Ranking minibinder variants against adenine phosphoribosyltransferase

The target is adenine phosphoribosyltransferase.

Target sequence: MSEPELKLVARRIRSFPDFPIPGVLFRDISPLLKDPDSFRASIRLLASHLKSTHSGKIDYIAGLDSRGFLFGPSLAQELGVGCVLIRKQGKLPGPTVSASYSLEYGKAELEIQKDALEPGQRVVIVDDLLATGGTMFAACDLLHQLRAEVVECVSLVELTSLKGRERLGPIPFFSLLQYD

Starting binder sequence: SGREVRIIEELIRIIYKYPNPKAIIKQIEKVLAYPGLPPRVRTLAEFLRDYLKHDDDYEALLIVAKKIKIHIENE

Predicted structure:
């Protein structure tokens, strides 16, 4: 892991106190997206981790709606693989499967096309942020319904106080930047 | 205060429990009617309700609610 590249990425995360309401410290990734050197560094660091951990045994990147789409295709291209989409319910055509990050009522919140993946394919899920882990957990459930293997989940940012990593249980998770 | 934390926990449970934004909004409005509702909890509940009129990103709502809860717990 390159320390200079990680510092370049970290410098592009802006903080807004009291947004959207008093008492919240919002972490804004817009300056990272705007800066080509920093954005490229974030993609390279994620790809470097995945290459070192999985030795090129990744079939697809799955990008999560909506801000995971900002990282998914670029990460897939850096790895030389394709990118599939996980979207909010109702946004994909054709037959889909659904999952909810709430286990209590099973309200469908995410979907993937039934033909997006084949059994046994090895997939990395990417989002911009891990917070409570609910969205990422639901994404893992979708891939398991298609009998794909979730080899790791990754994000740019992790909000460690919200313990989303624990929600993922045994599924490996990696983040570039950790805030409480 | 413990009452603030308990009501925020109730708001979080409402987000998980009810199936769609309209149902969730209805339950939040019951919370907004509580006598003596603490101002910070009122601000949060109003934000959640107003957000759900335009968007269904429940993770965004849970981030805000849980962050406020943790902030109050650490006072």
């Amino acid at each position: 892991m390159s320390e200079p590249e990680l510092k370049l990425v970290a410098r592009r995360i802006r903080s807004f106190p009291d947004f959207p309401i008093p008492g919240v410290l919002f972490r804004d990734i817009s300056p990272l997206l705007k800066d080509p050197d920093s954005f490229r560094a974030s993609i390279r660091l994620l790809a470097s981790h995945l290459k070192s951990t999985h030795s090129g045994k990744i079939d697809y990147i799955a990008g999560l709606d909506s801000r995971g789409f900002l990282f998914g295709p670029s990460l897939a291209q850096e790895l030389g693989v394709g990118c599939v989409l996980i979207r909010k319910q109702g946004k994909l055509p054709g037959p889909t499967v659904s999952a909810s990050y709430s286990l209590e009522y099973g309200k469908a919140e995410l979907e993937i096309q039934k033909d997006a993946l084949e059994p046994g394919q090895r997939v990395v899920i990417v989002d911009d942020l891990l917070a409570t882990g609910g969205t990422m957990f639901a994404a893992c459930d979708l891939l398991h319904q298609l009998r794909a293997e979730v080899v790791e989940c990754v994000s740019l940012v992790e909000l460690t106080s919200l313990k989303g990593r624990e929600r993922l249980g045994p599924i490996p998770f990696f983040s570039l930047l950790q805030y409480d | 205060s413990g009452r603030e934390v308990r009501i925020i926990e109730e708001l979080i449970r409402i987000i998980y429990k009810y199936p769609n934004p309209k149902a969730i909004i209805k339950q939040i409005e019951k919370v907004l009617a509580y006598p003596g509702l603490p101002p910070r909890v009122r601000t949060l509940a109003e934000f959640l309700r107003d957000y759900l009129k335009h968007d269904d990103d429940y993770e965004a709502l849970l981030i805000v609610a849980k962050k406020i809860k943790i902030h109050i717990e650490n006072e």

All structures and changes in binding described here are computed predictions, not laboratory measurements.

What does I15→V, in the binder's first helix, do to the starting design? The mutant ranks far lower, so the start remains the parent, the best design so far and the basis for the next mutation. Binder I15 hydrogen-bonds through its backbone to target K107, whereas the valine mutant cannot be placed reliably on the target. Valine has the same backbone atoms, so the larger isoleucine may help hold them in position.

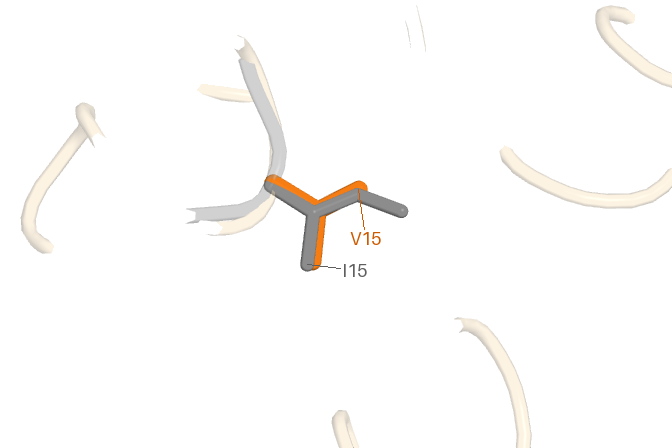
Binder I15→V is laid onto the parent's pose, with the old side chain gray and the new one orange; target residues, blue in other close-ups, are too distant to be drawn. Here and below, any dashes link polar atoms that lie close in one sampled model; the text follows the consensus of the predictions, so the two can differ.

How does A60→Y, in the binder's fourth helix, compare with the parent? It ranks higher and is carried forward. Alanine has no consistent contact with the target, while tyrosine reaches P20 in a target loop. Aromatic rings pack well against proline, which plausibly accounts for the gain.

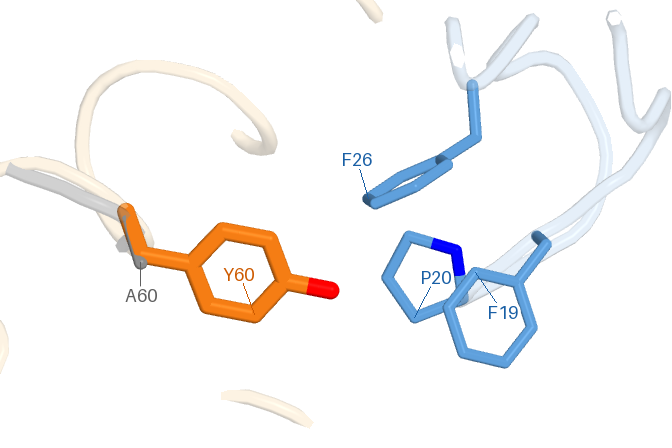
Binder A60→Y is shown with target F19, P20 and F26.

What follows from placing a charge farther along that helix with I70→K? The calculation disfavors it, and isoleucine stays. Binder I70 rests against S161 in a target helix, but lysine only grazes that serine. The mutant seems to give up packing without finding a partner for its charge.

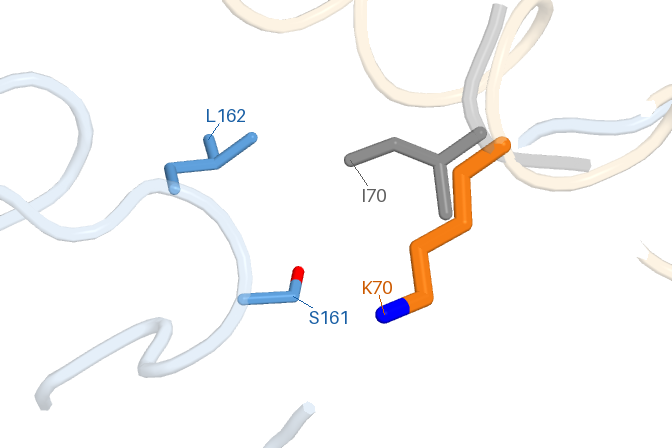
Binder I70→K is shown beside target S161 and L162.

And what of a neutral polar side chain there, I70→Q? This mutant ranks about level with the parent and is not kept. Glutamine replaces the packing with hydrogen bonds to the backbone and side chain of target S161. Elsewhere, binder K67 gains a hydrogen bond to S161 and binder H71 meets target G23, while binder Y16 leaves target Y101. Polar contacts can apparently make up for the lost packing.

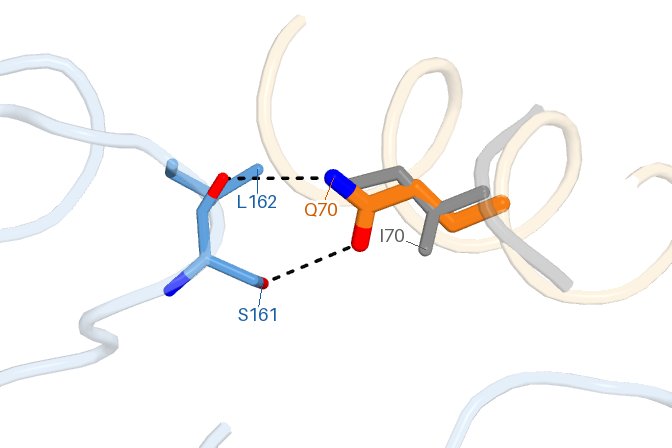
Binder I70→Q is shown beside target S161 and L162.

Where does K67→H, also in the fourth helix, rank? It ranks lower, so the parent stands. Binder K67 only brushes target V24, L159 and D180, whereas histidine packs against V24 and L25. The added packing does not explain the decline, though a rigid ring may fit this spot less well than a flexible chain.

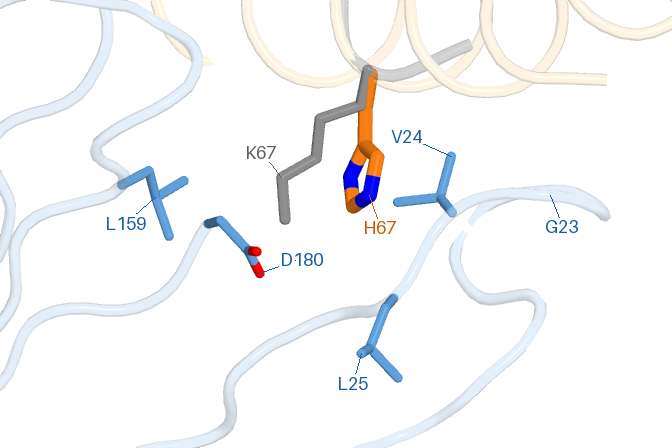
Binder K67→H appears among target G23, V24, L25, L159 and D180.

Does moving a side-chain branch with I63→L matter in the fourth helix? The ranking is essentially unchanged, and I63 is retained. Isoleucine lies against target A131 and L162. Leucine keeps both and adds L159, while binder K67 picks up contacts with target S161 and L162. This nonpolar patch seems to accept either aliphatic shape.

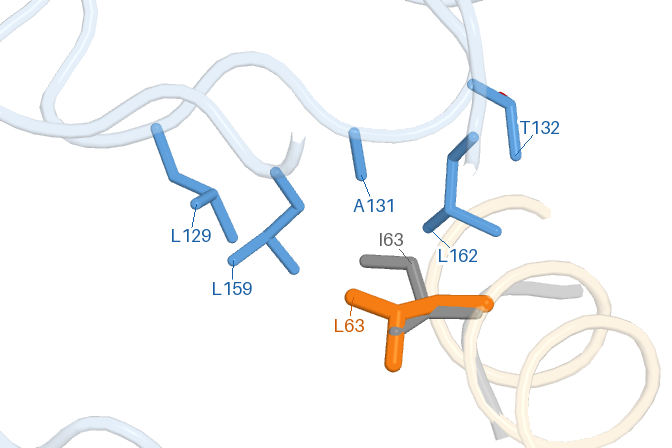
Binder I63→L is shown with target L129, A131, T132, L159 and L162.

How does an aromatic ring fare at the same position, with I63→Y? It is disfavored and set aside. Tyrosine touches target A131, L159 and L162, as leucine does. However, binder E59 loses its packing against target T132 and its hydrogen bond to that residue's backbone, while gaining contacts with target Y101 and G134. Binder Y60 also loses target P20. The bulky ring probably fits at its neighbors' expense.

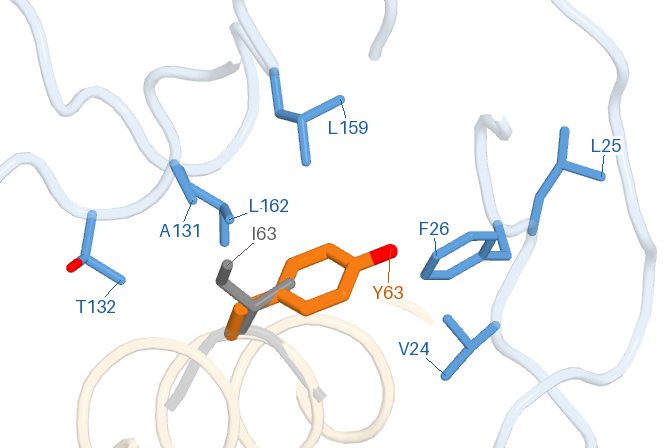
Binder I63→Y is shown with target residues including F26, A131, T132, L159 and L162.

What is the effect of I68→L in the fourth helix? The calculation favors it, and the parent now carries both Y60 and L68. Isoleucine packs against target I21, G23 and V24, while leucine only skims the loop from I21 to V24. Binder K17, K67 and H71 gain contacts with target E104, V24 and G23, respectively, and binder Y16 loses target Y101. A lighter touch here may let nearby residues settle closer.

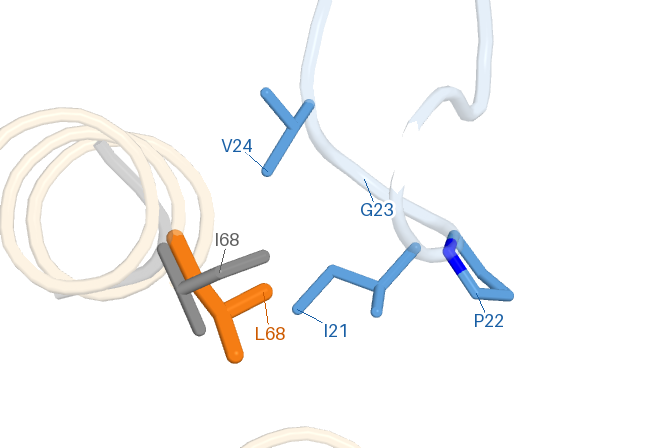
Binder I68→L appears beside target I21, P22, G23 and V24.

What happens with Y18→R, in the loop after the binder's first helix? The mutant ranks far lower and is dropped. Binder Y18 makes a backbone hydrogen bond to target K107, but with arginine the predicted arrangement of the complex is uncertain. The ring may support the loop's shape, or a positive charge may be unwelcome near the target lysine.

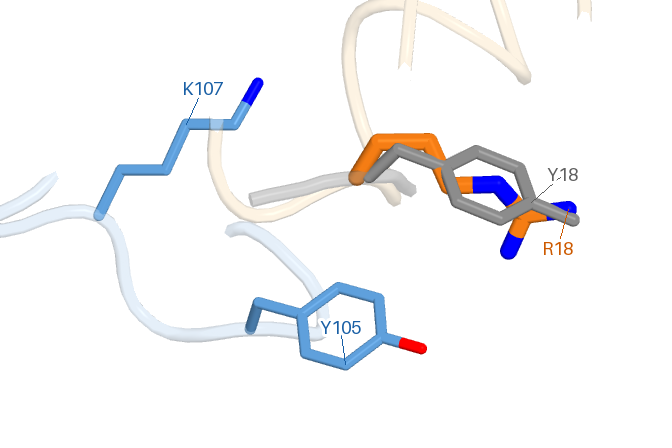
Binder Y18→R is laid onto the parent's pose near target Y105 and K107.

How does D56→L, in the loop before the fourth helix, affect the ranking? It is strongly disfavored, so aspartate stays. Binder D56 forms a salt bridge with target K88, whereas leucine packs against K88 and L110, and the binder shifts. Binder T43 and F47 leave target I21 and gain P20 and F26, respectively. The backbone of binder K53 hydrogen-bonds to K88, and binder K17 loses target E104. The new contacts apparently cannot replace the charge pair and the original seating.

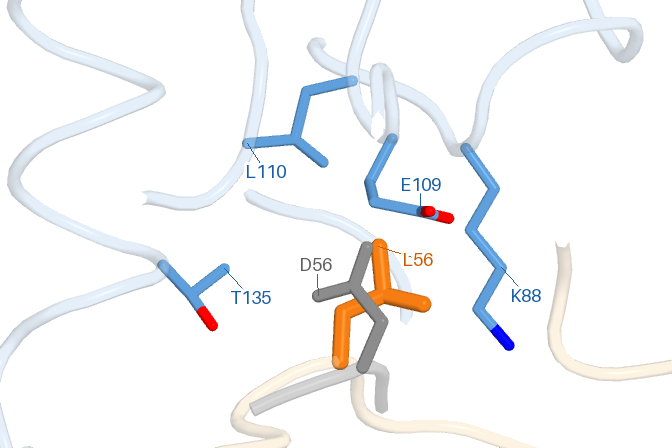
Binder D56→L is shown with the parent laid onto the new pose, near target K88, E109, L110 and T135.

What does a polar replacement in the first helix, I15→Q, produce? It ranks far below the parent and is not kept. As with valine, no dependable pose emerges in which to assess the backbone hydrogen bond to target K107. Since both a smaller and a more polar residue fare poorly, isoleucine's nonpolar bulk probably supports this part of the binder.

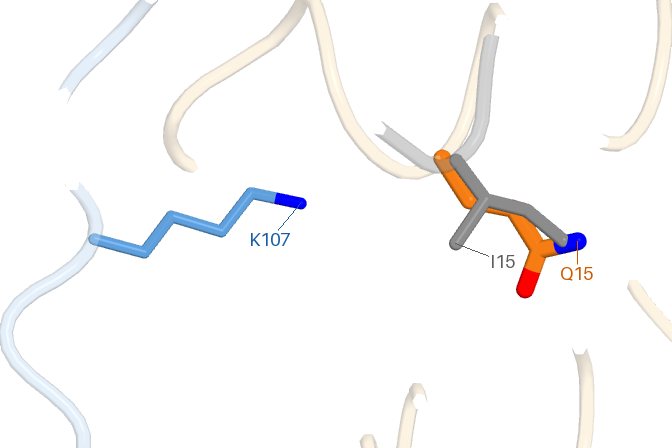
Binder I15→Q is laid onto the parent's pose beside target K107.

How is P19→R, in the loop after the first helix, judged? The calculation strongly disfavors it, and proline remains. Binder P19 lightly touches target K107, and arginine makes only glancing contact with Y105 and K107. Meanwhile, binder D56 loses its salt bridge to target K88, and binder K17 loses target E104. Proline's rigidity may maintain a geometry on which distant contacts depend.

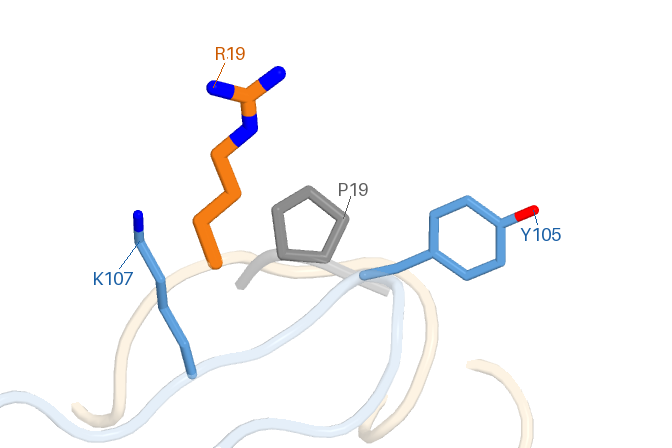
Binder P19→R is shown with target Y105 and K107.

Where does the first-helix mutation Y16→R place the design? It ranks much lower, leaving the parent unchanged. In this parent, binder Y16 lies against target L103. Arginine contacts Y105 instead, and binder K17 loses target E104. A charged, flexible chain seems a poor substitute for a broad ring beside the target leucine.

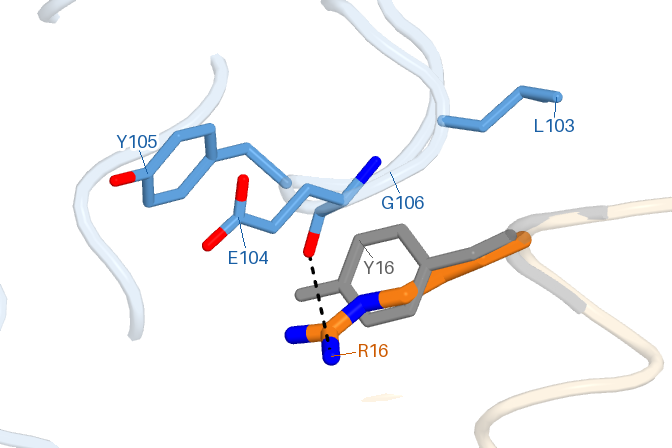
Binder Y16→R appears with target L103, E104, Y105 and G106.

What comes of removing a hydroxyl from the fourth helix with Y60→F? The two designs rank about equally, and tyrosine is kept. In this comparison, binder Y60 sits loosely against target F19, P20 and F26, while phenylalanine packs against P20. The advantage over alanine therefore probably comes from the ring, with little owed to the hydroxyl.

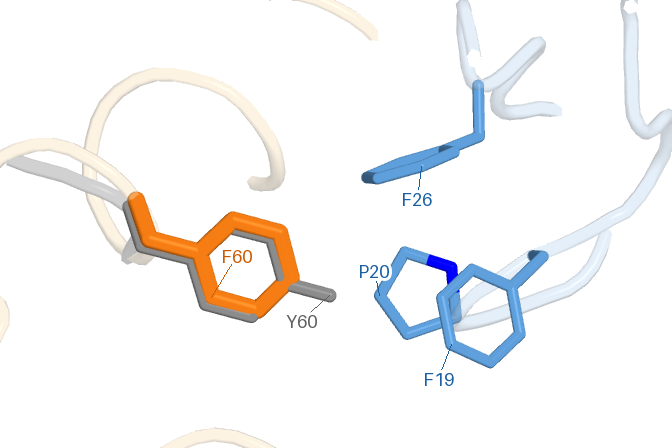
Binder Y60→F is shown with target F19, P20 and F26.

How does an aliphatic side chain do in the first helix, with Y16→L? It is heavily disfavored and discarded. Binder Y16 contacts target L103, but the leucine mutant has no trustworthy placement on the target. Together with the arginine result, this suggests that tyrosine's size or flat shape matters and that hydrophobicity alone is insufficient.

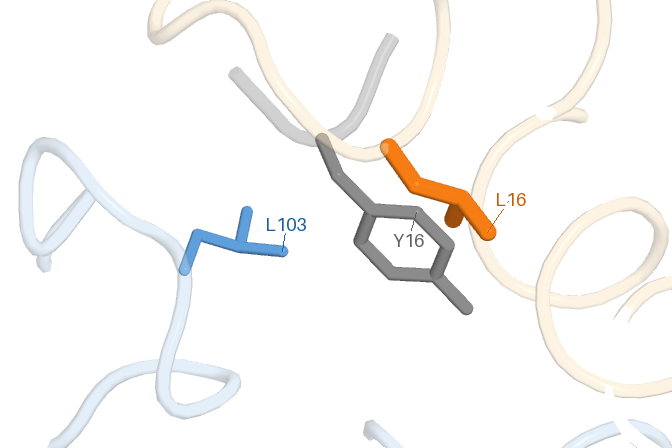
Binder Y16→L is laid onto the parent's pose beside target L103.

What about the neighboring binder position, with K17→I? The ranking hardly moves, and the parent keeps its lysine. Binder K17 rests against target E104, while isoleucine makes no lasting target contact. That contact thus appears dispensable, so its loss is unlikely to explain the large declines with D56→L, P19→R and Y16→R.

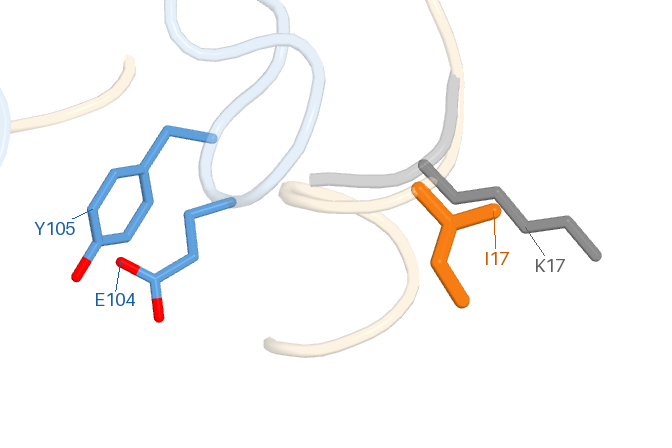
Binder K17→I is shown near target E104 and Y105.

How does K67→Q, in the fourth helix, compare? It ranks higher and joins Y60 and L68 in the parent. Binder K67 at this stage packs against target V24 and L162 and hydrogen-bonds to the backbone of D180. Glutamine keeps only V24, and binder K17 loses target E104, so the contacts do not explain the gain. Given the histidine result, a side chain that is both neutral and flexible may suit this largely nonpolar spot.

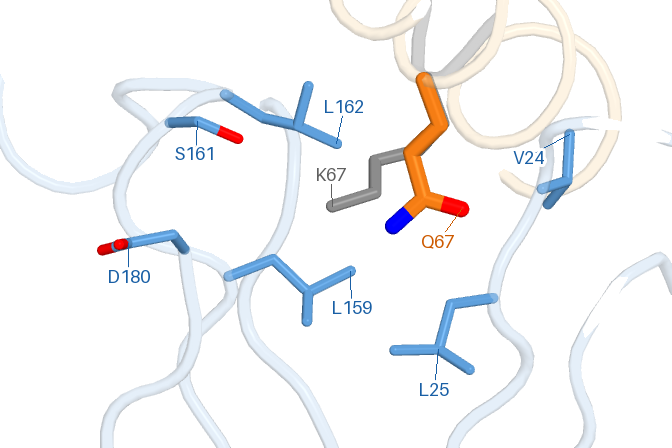
Binder K67→Q appears among target V24, L25, L159, S161, L162 and D180.

What does a flexible nonpolar chain do in the fourth helix, with I63→M? It ranks on a par with the parent and is not adopted. Methionine keeps isoleucine's contacts with target A131 and L162 and adds L159. Binder E59 gains a hydrogen bond to the backbone of target G133, and binder Q67 reaches L162, but binder Y60 and K66 lose target P20 and L162, respectively. The gains and losses appear to cancel.

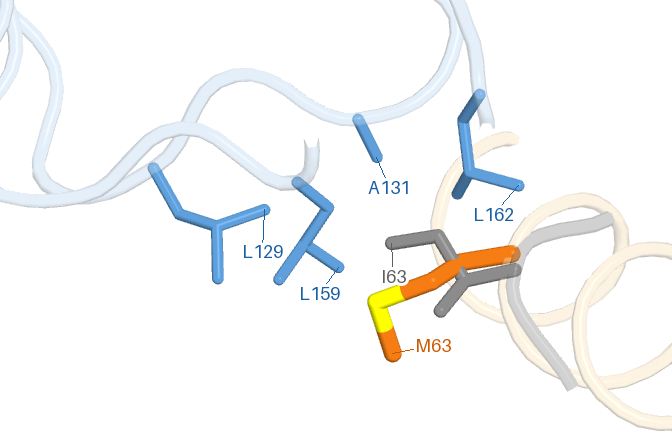
Binder I63→M is shown with target L129, A131, L159 and L162.

The best design overall combines A60→Y, I68→L and K67→Q. It ranks far higher than the start, and its interface is predicted with confidence.

Final binder sequence: SGREVRIIEELIRIIYKYPNPKAIIKQIEKVLAYPGLPPRVRTLAEFLRDYLKHDDDYEYLLIVAKQLKIHIENE

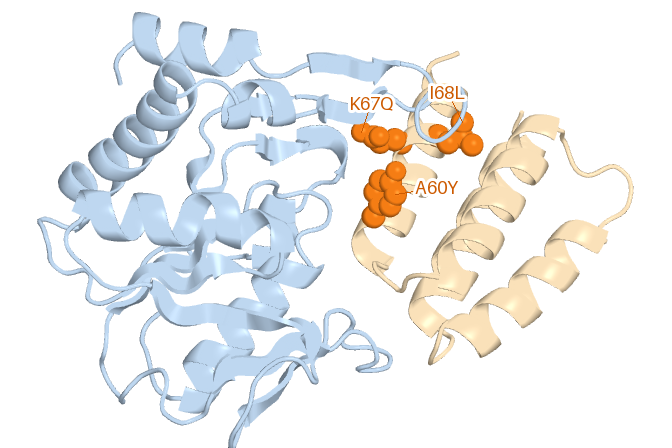
The whole final complex shows the target in pale blue and the binder in pale orange, with the side chains from A60→Y, K67→Q and I68→L as orange spheres.

The predictions favor a binder that covers the target loop from P20 to V24 with mostly nonpolar side chains. Binder T43, L44, F47 and V64 gather around target P20 and I21, and binder H71 meets target G23. Nearby, the calculation prefers an aromatic ring at binder position 60, glutamine over lysine or histidine at 67, and leucine over isoleucine at 68.

The fourth helix also carries the contacts with target A131, T132, S161 and L162. Binder E59 hydrogen-bonds to T132, and binder K66 lies against T132 and L162, although neither is varied here. Binder position 63 accepts isoleucine, leucine or methionine, while tyrosine is disfavored. Position 70 does about as well with glutamine as with isoleucine, and worse with lysine.

The steepest predicted penalties come from replacing binder I15, Y16, Y18 or P19, in the segment whose backbone hydrogen-bonds to target K107, and from making binder D56 nonpolar, even though its salt bridge to target K88 is not among the final design's predicted contacts. Of that segment, only position 17 tolerates its substitution. The predictions favor keeping the isoleucine, both tyrosines, the proline and the aspartate, and avoiding arginine at positions 16, 18 and 19.